# Editing an antibody against malonate decarboxylase subunit delta

Target, from *Acidocella*: MEQFQIRIEPARPAPGGRRLASLGVNASGNLELLVERSLPPGEAVFDIATAATGFRDLWEAVISDLCARLPVGGLHFSINDGGARPDVVGLRLMQGAALMEQPA

Starting antibody Fv: VH: QVQLQESGPGLVKPSETLSLTCTVSGGSVSGHFWSWIRQPPGKGLEWIGYIHKKLIPTYNPSLKSRVTISVDTAKNQFSLNLNSVTAADTAVYYCARALLIEIPGDDRINELAVWGQGTPVTVSS VL: DIVMTQSPLSLPVTPGEPASMSCRSSQSLEDDDGNNFLDWYLQKPGQSPQLLIYLASERFSGVSDRFSGSGSGTNFTLKISRVEAEDVGVYYCMQNYLLPRTFGPGTKVDIK

The site combined target strands, carrying Leu20, Glu32, Leu34, Glu36, Asp47–Ala49 and Ser78–Asn80, with loops at Pro15–Arg19 and Ser38–Pro40. Heavy-chain CDR-H2 lay against the strands, while the light chain met the loops. Numbering runs sequentially along each chain, not by an antibody scheme.

Every structure, and every gain, loss or lack of effect described here, was computed rather than measured.

## 1. Light-chain Y97E/L98K

This pair was expected to reduce affinity sharply relative to the start. In CDR-L3, Tyr97 had rested on target Arg19 and hydrogen-bonded to it through the backbone, while Leu98 lay against Ser38 and Leu39. The variant could not be placed reliably. Flexible, charged side chains probably replaced that packing poorly.

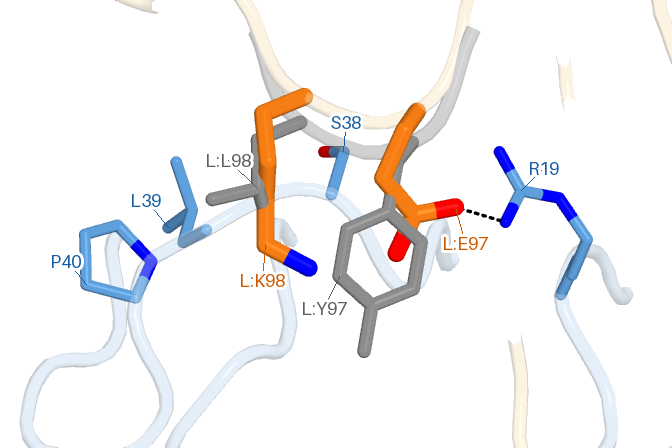
Light-chain Y97E/L98K near target Arg19, Ser38 and Leu39, with old side chains gray, new ones orange and target residues blue. The close-ups each come from a single predicted structure, whose polar contacts are dashed; a bond that most other predictions lack is treated as absent in the text.

## 2. Heavy-chain I56V, light-chain L98T

Together these edits were expected to hurt badly. Heavy-chain Ile56, in CDR-H2, had covered target Gln3 and Asp47–Ala49. Both replacements were smaller, and threonine was also more polar, so lost nonpolar surface may explain why no dependable complex emerged.

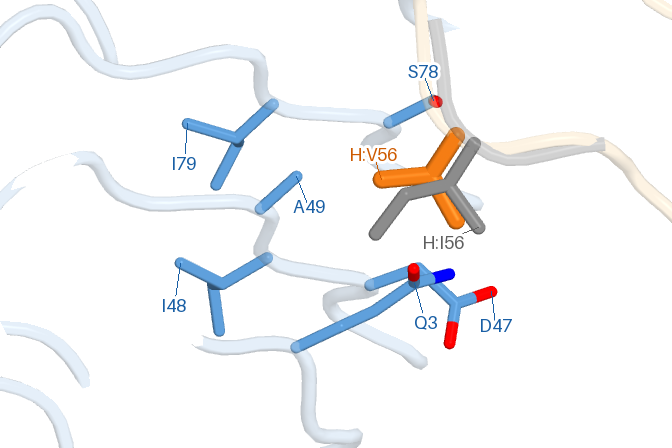
Heavy-chain I56V beside target Gln3 and Asp47–Ala49.

## 3. Heavy-chain L55G/R108F

A steep drop in affinity was expected here. Leu55 of CDR-H2 had leaned on target Leu34 and Ser78–Asn80, while Arg108 of CDR-H3 sat near the like-charged target Arg18. The variant's position was uncertain. Glycine's lost packing and added flexibility may have outweighed any relief from repulsion.

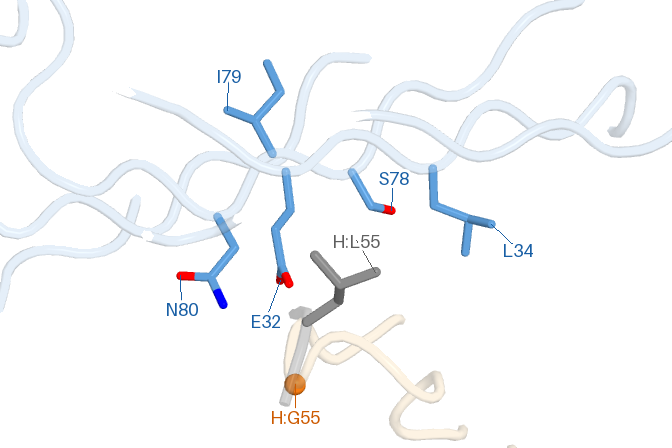
Heavy-chain L55G beside target Leu34 and Ser78–Asn80.

## 4. Heavy-chain K54L, light-chain F37L

These edits were expected to enhance affinity and were carried forward. In CDR-H2, heavy-chain Lys54 had only grazed target Asn80; leucine settled against Glu32 and made a backbone hydrogen bond to Asn80. Light-chain Leu37, in CDR-L1, kept the packing on target Arg19.

Heavy-chain Asp107 also gained a hydrogen bond to the backbone of target Leu20, although heavy-chain Lys53 lost its salt bridge to Glu32 and some packing on Leu20 and Leu34 disappeared. A closer fit at position 54 was a plausible contributor, but neither edit was tested alone.

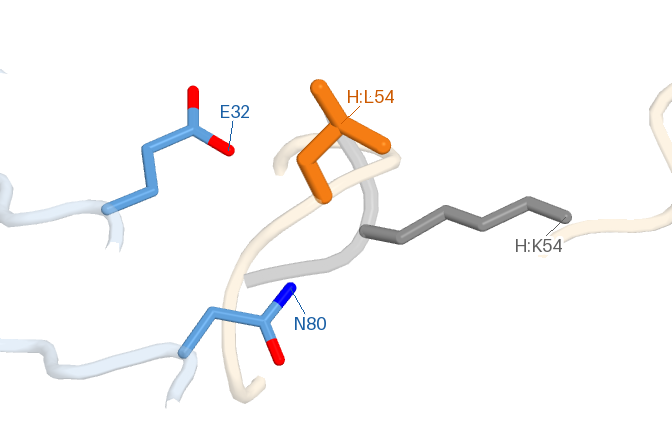
Heavy-chain K54L beside target Glu32 and Asn80.

## 5. Light-chain D32K

This single edit was expected to help, and it joined the best design so far. Asp32 of CDR-L1 had merely brushed target Gly16 and Gly17. The longer lysine donated a hydrogen bond to the backbone of Ala14, which perhaps outweighed its closeness to the positive target Arg37.

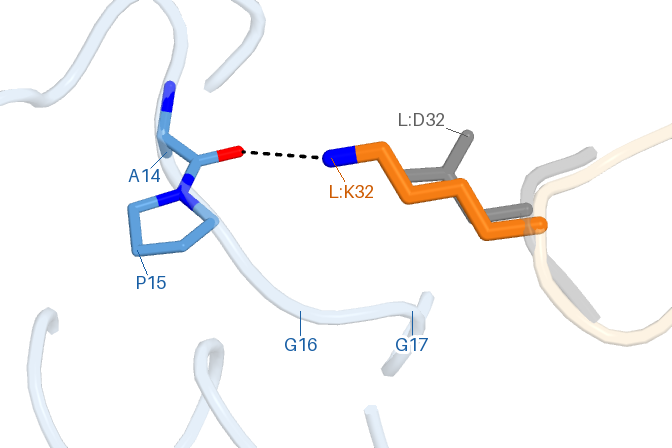
Light-chain D32K beside target Ala14–Gly17.

## 6. Heavy-chain R108Y

Affinity was expected to stay about the same, so the edit was not kept. Arginine had made only glancing contact with target Arg19 and Leu20, whereas tyrosine packed against Leu20. An aromatic ring suits a leucine neighbor, yet the added contact brought no clear benefit.

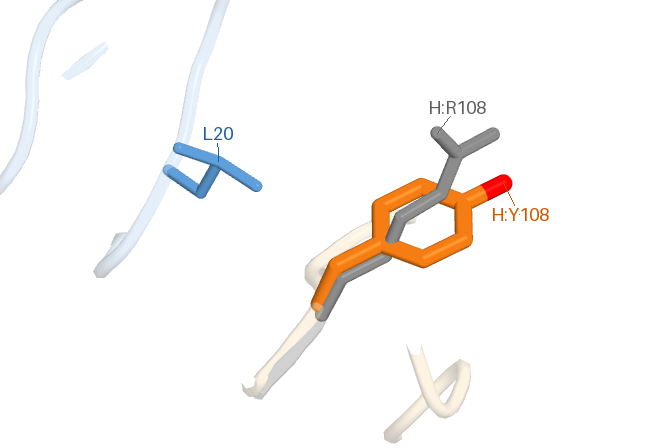
Heavy-chain R108Y beside target Leu20.

## 7. Heavy-chain K53F/L54H

The pair was expected to hurt. Lys53 had lain against target Leu34, but phenylalanine found no lasting partner. His54 kept the contacts with Glu32 and Asn80's hydrogen bond, and added a hydrogen bond to Glu32, but gave up leucine's packing on Leu33, Leu34, Ser78 and Asn80. Heavy-chain His52 also lost a hydrogen bond to target Ser78. The new polar contact apparently could not repay these losses.

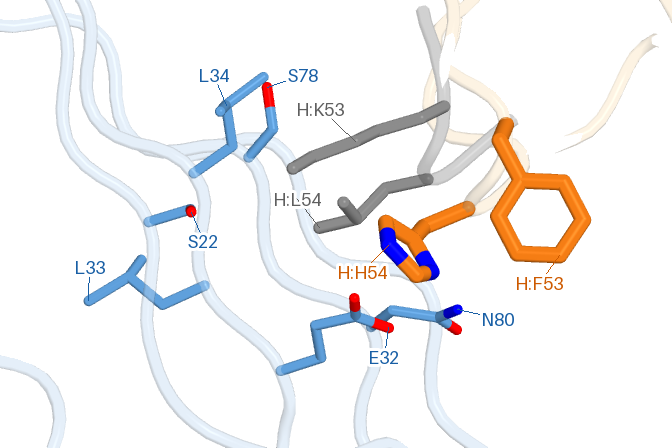
Heavy-chain K53F/L54H near target Glu32, Leu34, Ser78 and Asn80.

## 8. Heavy-chain F33H/I56F, light-chain K32D

This combination was expected to enhance affinity and became the best design so far. Heavy-chain His33, in CDR-H1, traded packing on target Leu34 for Leu20 and hydrogen-bonded to Glu36. Heavy-chain Phe56 retained isoleucine's contacts with Asp47, Ala49, Ser78 and Ile79 while reaching Gln3 and Ile48, as a broad ring could across a sheet.

The restored light-chain Asp32 left target Ala14 and Arg37, now resting on Gly16 and hydrogen-bonding to its backbone. Heavy-chain Lys53 gained a hydrogen bond to target Ser22, while contacts with Gln5, Arg18 and His76 were lost elsewhere. No one edit could be credited.

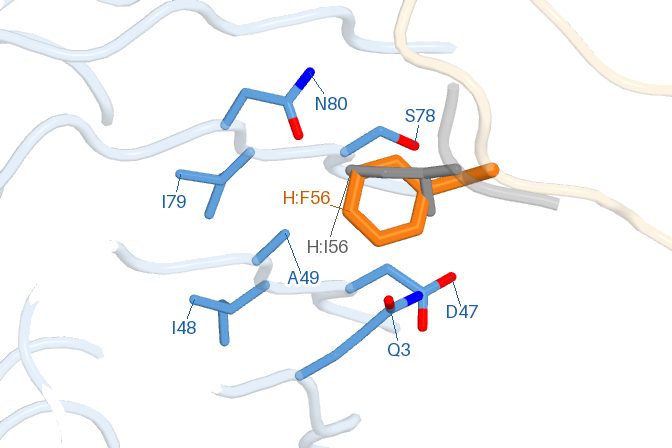
Heavy-chain I56F beside target Gln3, Asp47–Ala49 and Ser78–Asn80.

## 9. Heavy-chain K53S/D106G

These edits were expected to reduce affinity greatly. Lys53 had engaged target Ser22 and Leu34, and Asp106 of CDR-H3 had formed a salt bridge with Arg18. Serine lacks lysine's reach and glycine cannot supply a charge, which may explain why the complex was left unresolved.

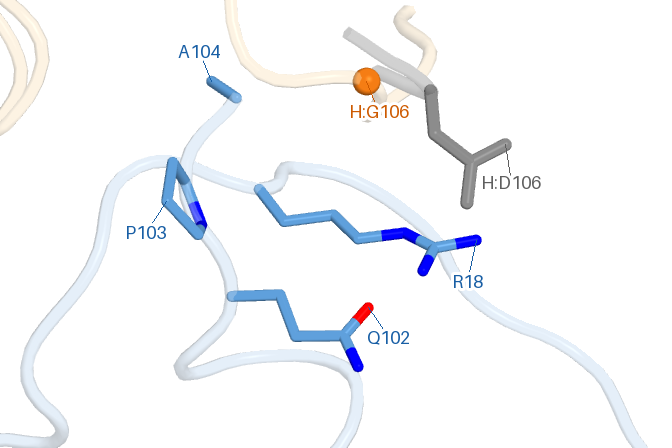
Heavy-chain D106G, laid onto the earlier design's pose, near target Arg18 and Gln102–Ala104.

## 10. Heavy-chain K53S

Even alone, this edit was expected to hurt severely. No trustworthy binding arrangement was found, so shortening Lys53 was enough to produce a loss like that of trial 9. Lysine probably served twice over, its hydrocarbon stem lying on target Leu34 and its amine reaching Ser22.

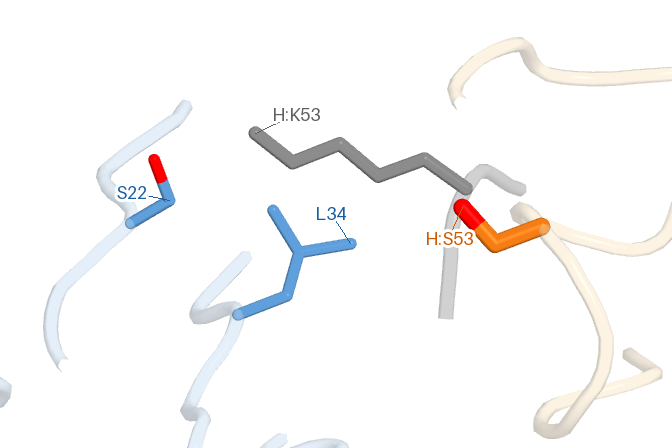
Heavy-chain K53S beside target Ser22 and Leu34.

## 11. Heavy-chain K53S/R108Y

This pair was expected to cost a great deal of affinity. Tyr108 packed against target Leu20 and removed a positive charge near Arg18, but Ser53 held no stable contact. Heavy-chain Tyr50 lost its hydrogen bond to target Glu36, and Leu54 slipped off Glu32 and Leu33. New contacts with Gln3 and Arg18 evidently did not compensate for the loosened CDR-H2.

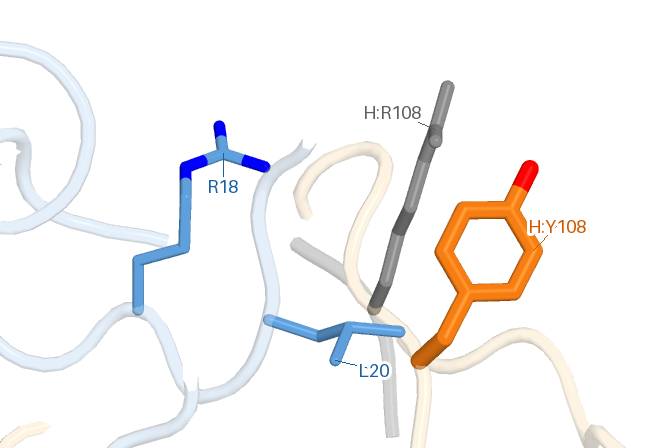
Heavy-chain R108Y beside target Arg18 and Leu20.

## 12. Heavy-chain F56K, light-chain Y97E

The two edits were expected to hurt heavily. They removed the heavy-chain ring spread across the target strands and the light-chain tyrosine whose backbone bonded to target Arg19. The antibody could not be positioned with confidence. Opposite charges near target Asp47 and Arg19 looked attractive, but apparently could not substitute for the aromatic residues.

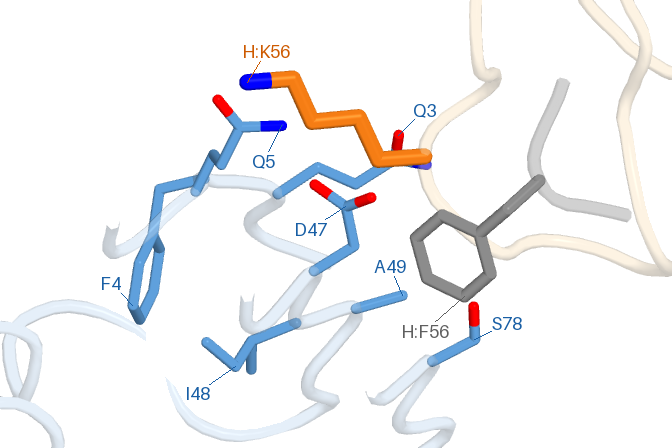
Heavy-chain F56K beside target Gln3, Asp47–Ala49 and Ser78.

## 13. Heavy-chain D107K, light-chain D32S

Lower affinity was expected from this pair. Heavy-chain Asp107 had touched target Ala104, whereas lysine made no persistent contact. Light-chain Ser32 preserved the hydrogen bond to the backbone of target Gly16 but not the packing, and heavy-chain Leu54 lost its packing on Asn80. Removing acidic residues near an arginine-bearing loop may also have mattered.

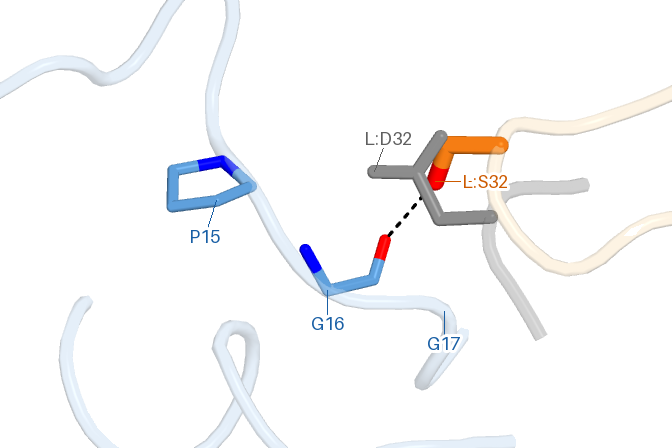
Light-chain D32S beside target Pro15–Gly17.

## 14. Light-chain L37A/L98D

These edits were expected to reduce affinity drastically. Leu37 had only skimmed target Arg19, while Leu98 lay against Leu39. No credible complex was obtained. Aspartate is a poor partner for leucine and was the likelier culprit, though the alanine could not be excluded.

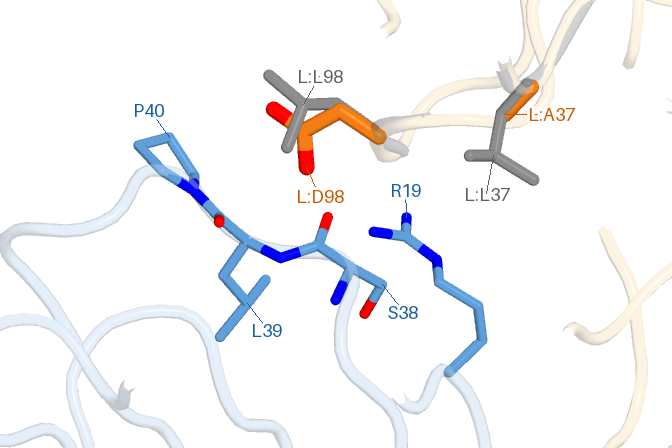
Light-chain L37A/L98D, laid onto the earlier design's pose, near target Arg19 and Ser38–Pro40.

## 15. Heavy-chain H52N/T58S

This CDR-H2 pair was expected to help and was carried forward. Asn52 kept histidine's packing on target Leu34 and its hydrogen bond to Ser78, and added a hydrogen bond to Glu36. Ser58, like threonine before it, scarcely reached His76. The compact amide, able to donate and accept hydrogen bonds, offered the more visible explanation, although it was not tested alone.

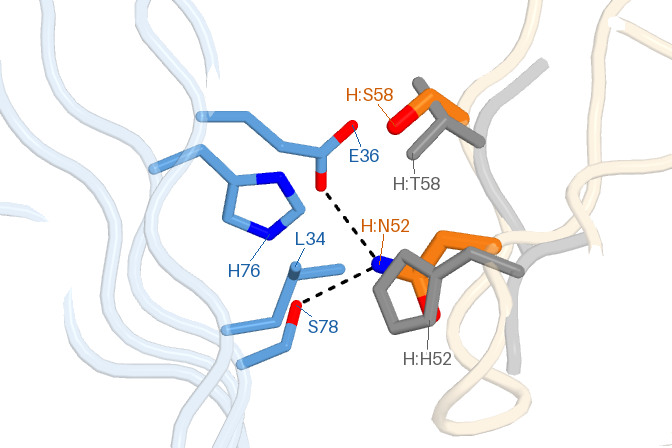
Heavy-chain H52N/T58S near target Leu34, Glu36, His76 and Ser78.

## 16. Heavy-chain N52L, light-chain D32G/D33R

Together these were expected to hurt greatly. Heavy-chain Leu52 still met target Leu34 but could not hydrogen-bond to Glu36 or Ser78. Light-chain Gly32 let go of target Gly16. Light-chain Arg33 kept aspartate's contact with Gly17 and bonded to the Gln102 backbone, but pressed against the like-charged Arg18.

Heavy-chain Lys53 also swapped target Ser22 and Leu34 for a salt bridge with Glu32, and Leu54 lost its packing on Glu32. Lost hydrogen bonds and charge repulsion probably outweighed the new contacts.

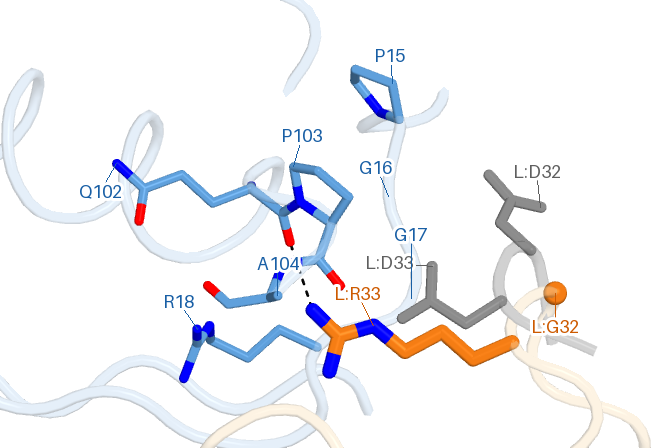
Light-chain D32G/D33R near target Pro15–Arg18 and Gln102–Ala104.

## 17. Heavy-chain F56P, light-chain D33N/N96Q

A large loss of affinity was expected. Heavy-chain Phe56 had spanned target Gln3, Asp47–Ala49 and Ser78–Asn80. Light-chain Asp33 had rested on Gly17, and Asn96 of CDR-L3 had hardly met Arg19. The variant had no well-defined placement. Proline, which removes the aromatic surface and constrains the backbone, was the most plausible cause, though three edits came together.

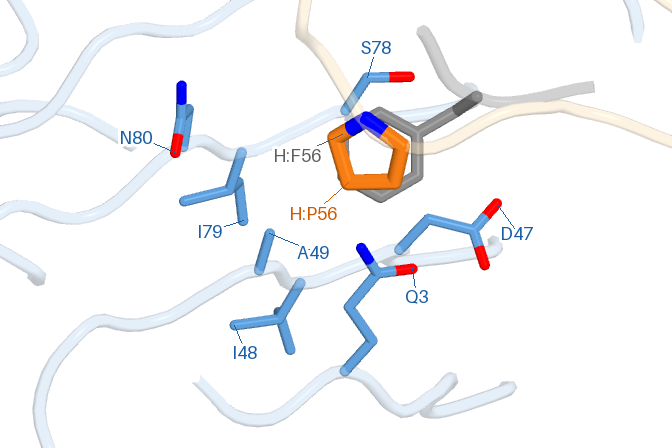
Heavy-chain F56P beside target Gln3, Asp47–Ala49 and Ser78–Asn80.

## The best design and what the target wants

The overall best came from trial 15, with a confidently modelled interface and much higher expected affinity than the start. It carried heavy-chain F33H/H52N/K54L/I56F/T58S and light-chain F37L, with light-chain position 32 back at aspartate.

Final sequence: VH: QVQLQESGPGLVKPSETLSLTCTVSGGSVSGHHWSWIRQPPGKGLEWIGYINKLLFPSYNPSLKSRVTISVDTAKNQFSLNLNSVTAADTAVYYCARALLIEIPGDDRINELAVWGQGTPVTVSS VL: DIVMTQSPLSLPVTPGEPASMSCRSSQSLEDDDGNNLLDWYLQKPGQSPQLLIYLASERFSGVSDRFSGSGSGTNFTLKISRVEAEDVGVYYCMQNYLLPRTFGPGTKVDIK

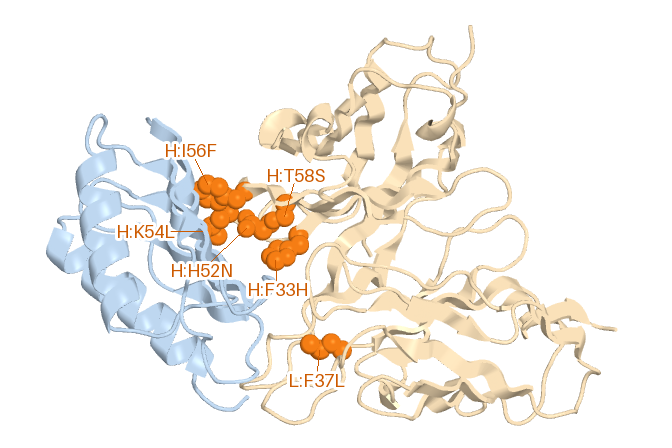
The whole final complex, with the target pale blue, the antibody pale orange and side chains differing from the start as orange spheres.

On the target strands, the predictions favored a heavy-chain CDR-H2 that mixed hydrogen bonding with broad packing. Tyr50 and Asn52 supplied polar groups for target Glu36, with Asn52 also reaching Ser78. Lys53 provided the length to span Leu34 and Ser22. Leu54 covered Glu32–Leu34, and the ring of Phe56 covered Asp47–Ala49 and Ser78–Asn80.

At the target loops, the predictions favored light-chain Asp31–Asp33 along Gly16 and Gly17, and heavy-chain Asp107 opposite Arg18. Light-chain Leu37 and Tyr97 met Arg19, Leu98 gave Leu39 a nonpolar partner, and Leu99 paired its backbone with Ser38.

The predictions most clearly disfavored shortening heavy-chain Lys53. More tentatively, since these edits came in combinations, they disfavored small or charged residues at heavy-chain position 56, glycine at heavy-chain 55, polar residues at light-chain 98, glutamate at light-chain 97, and added positive charge beside target Arg18.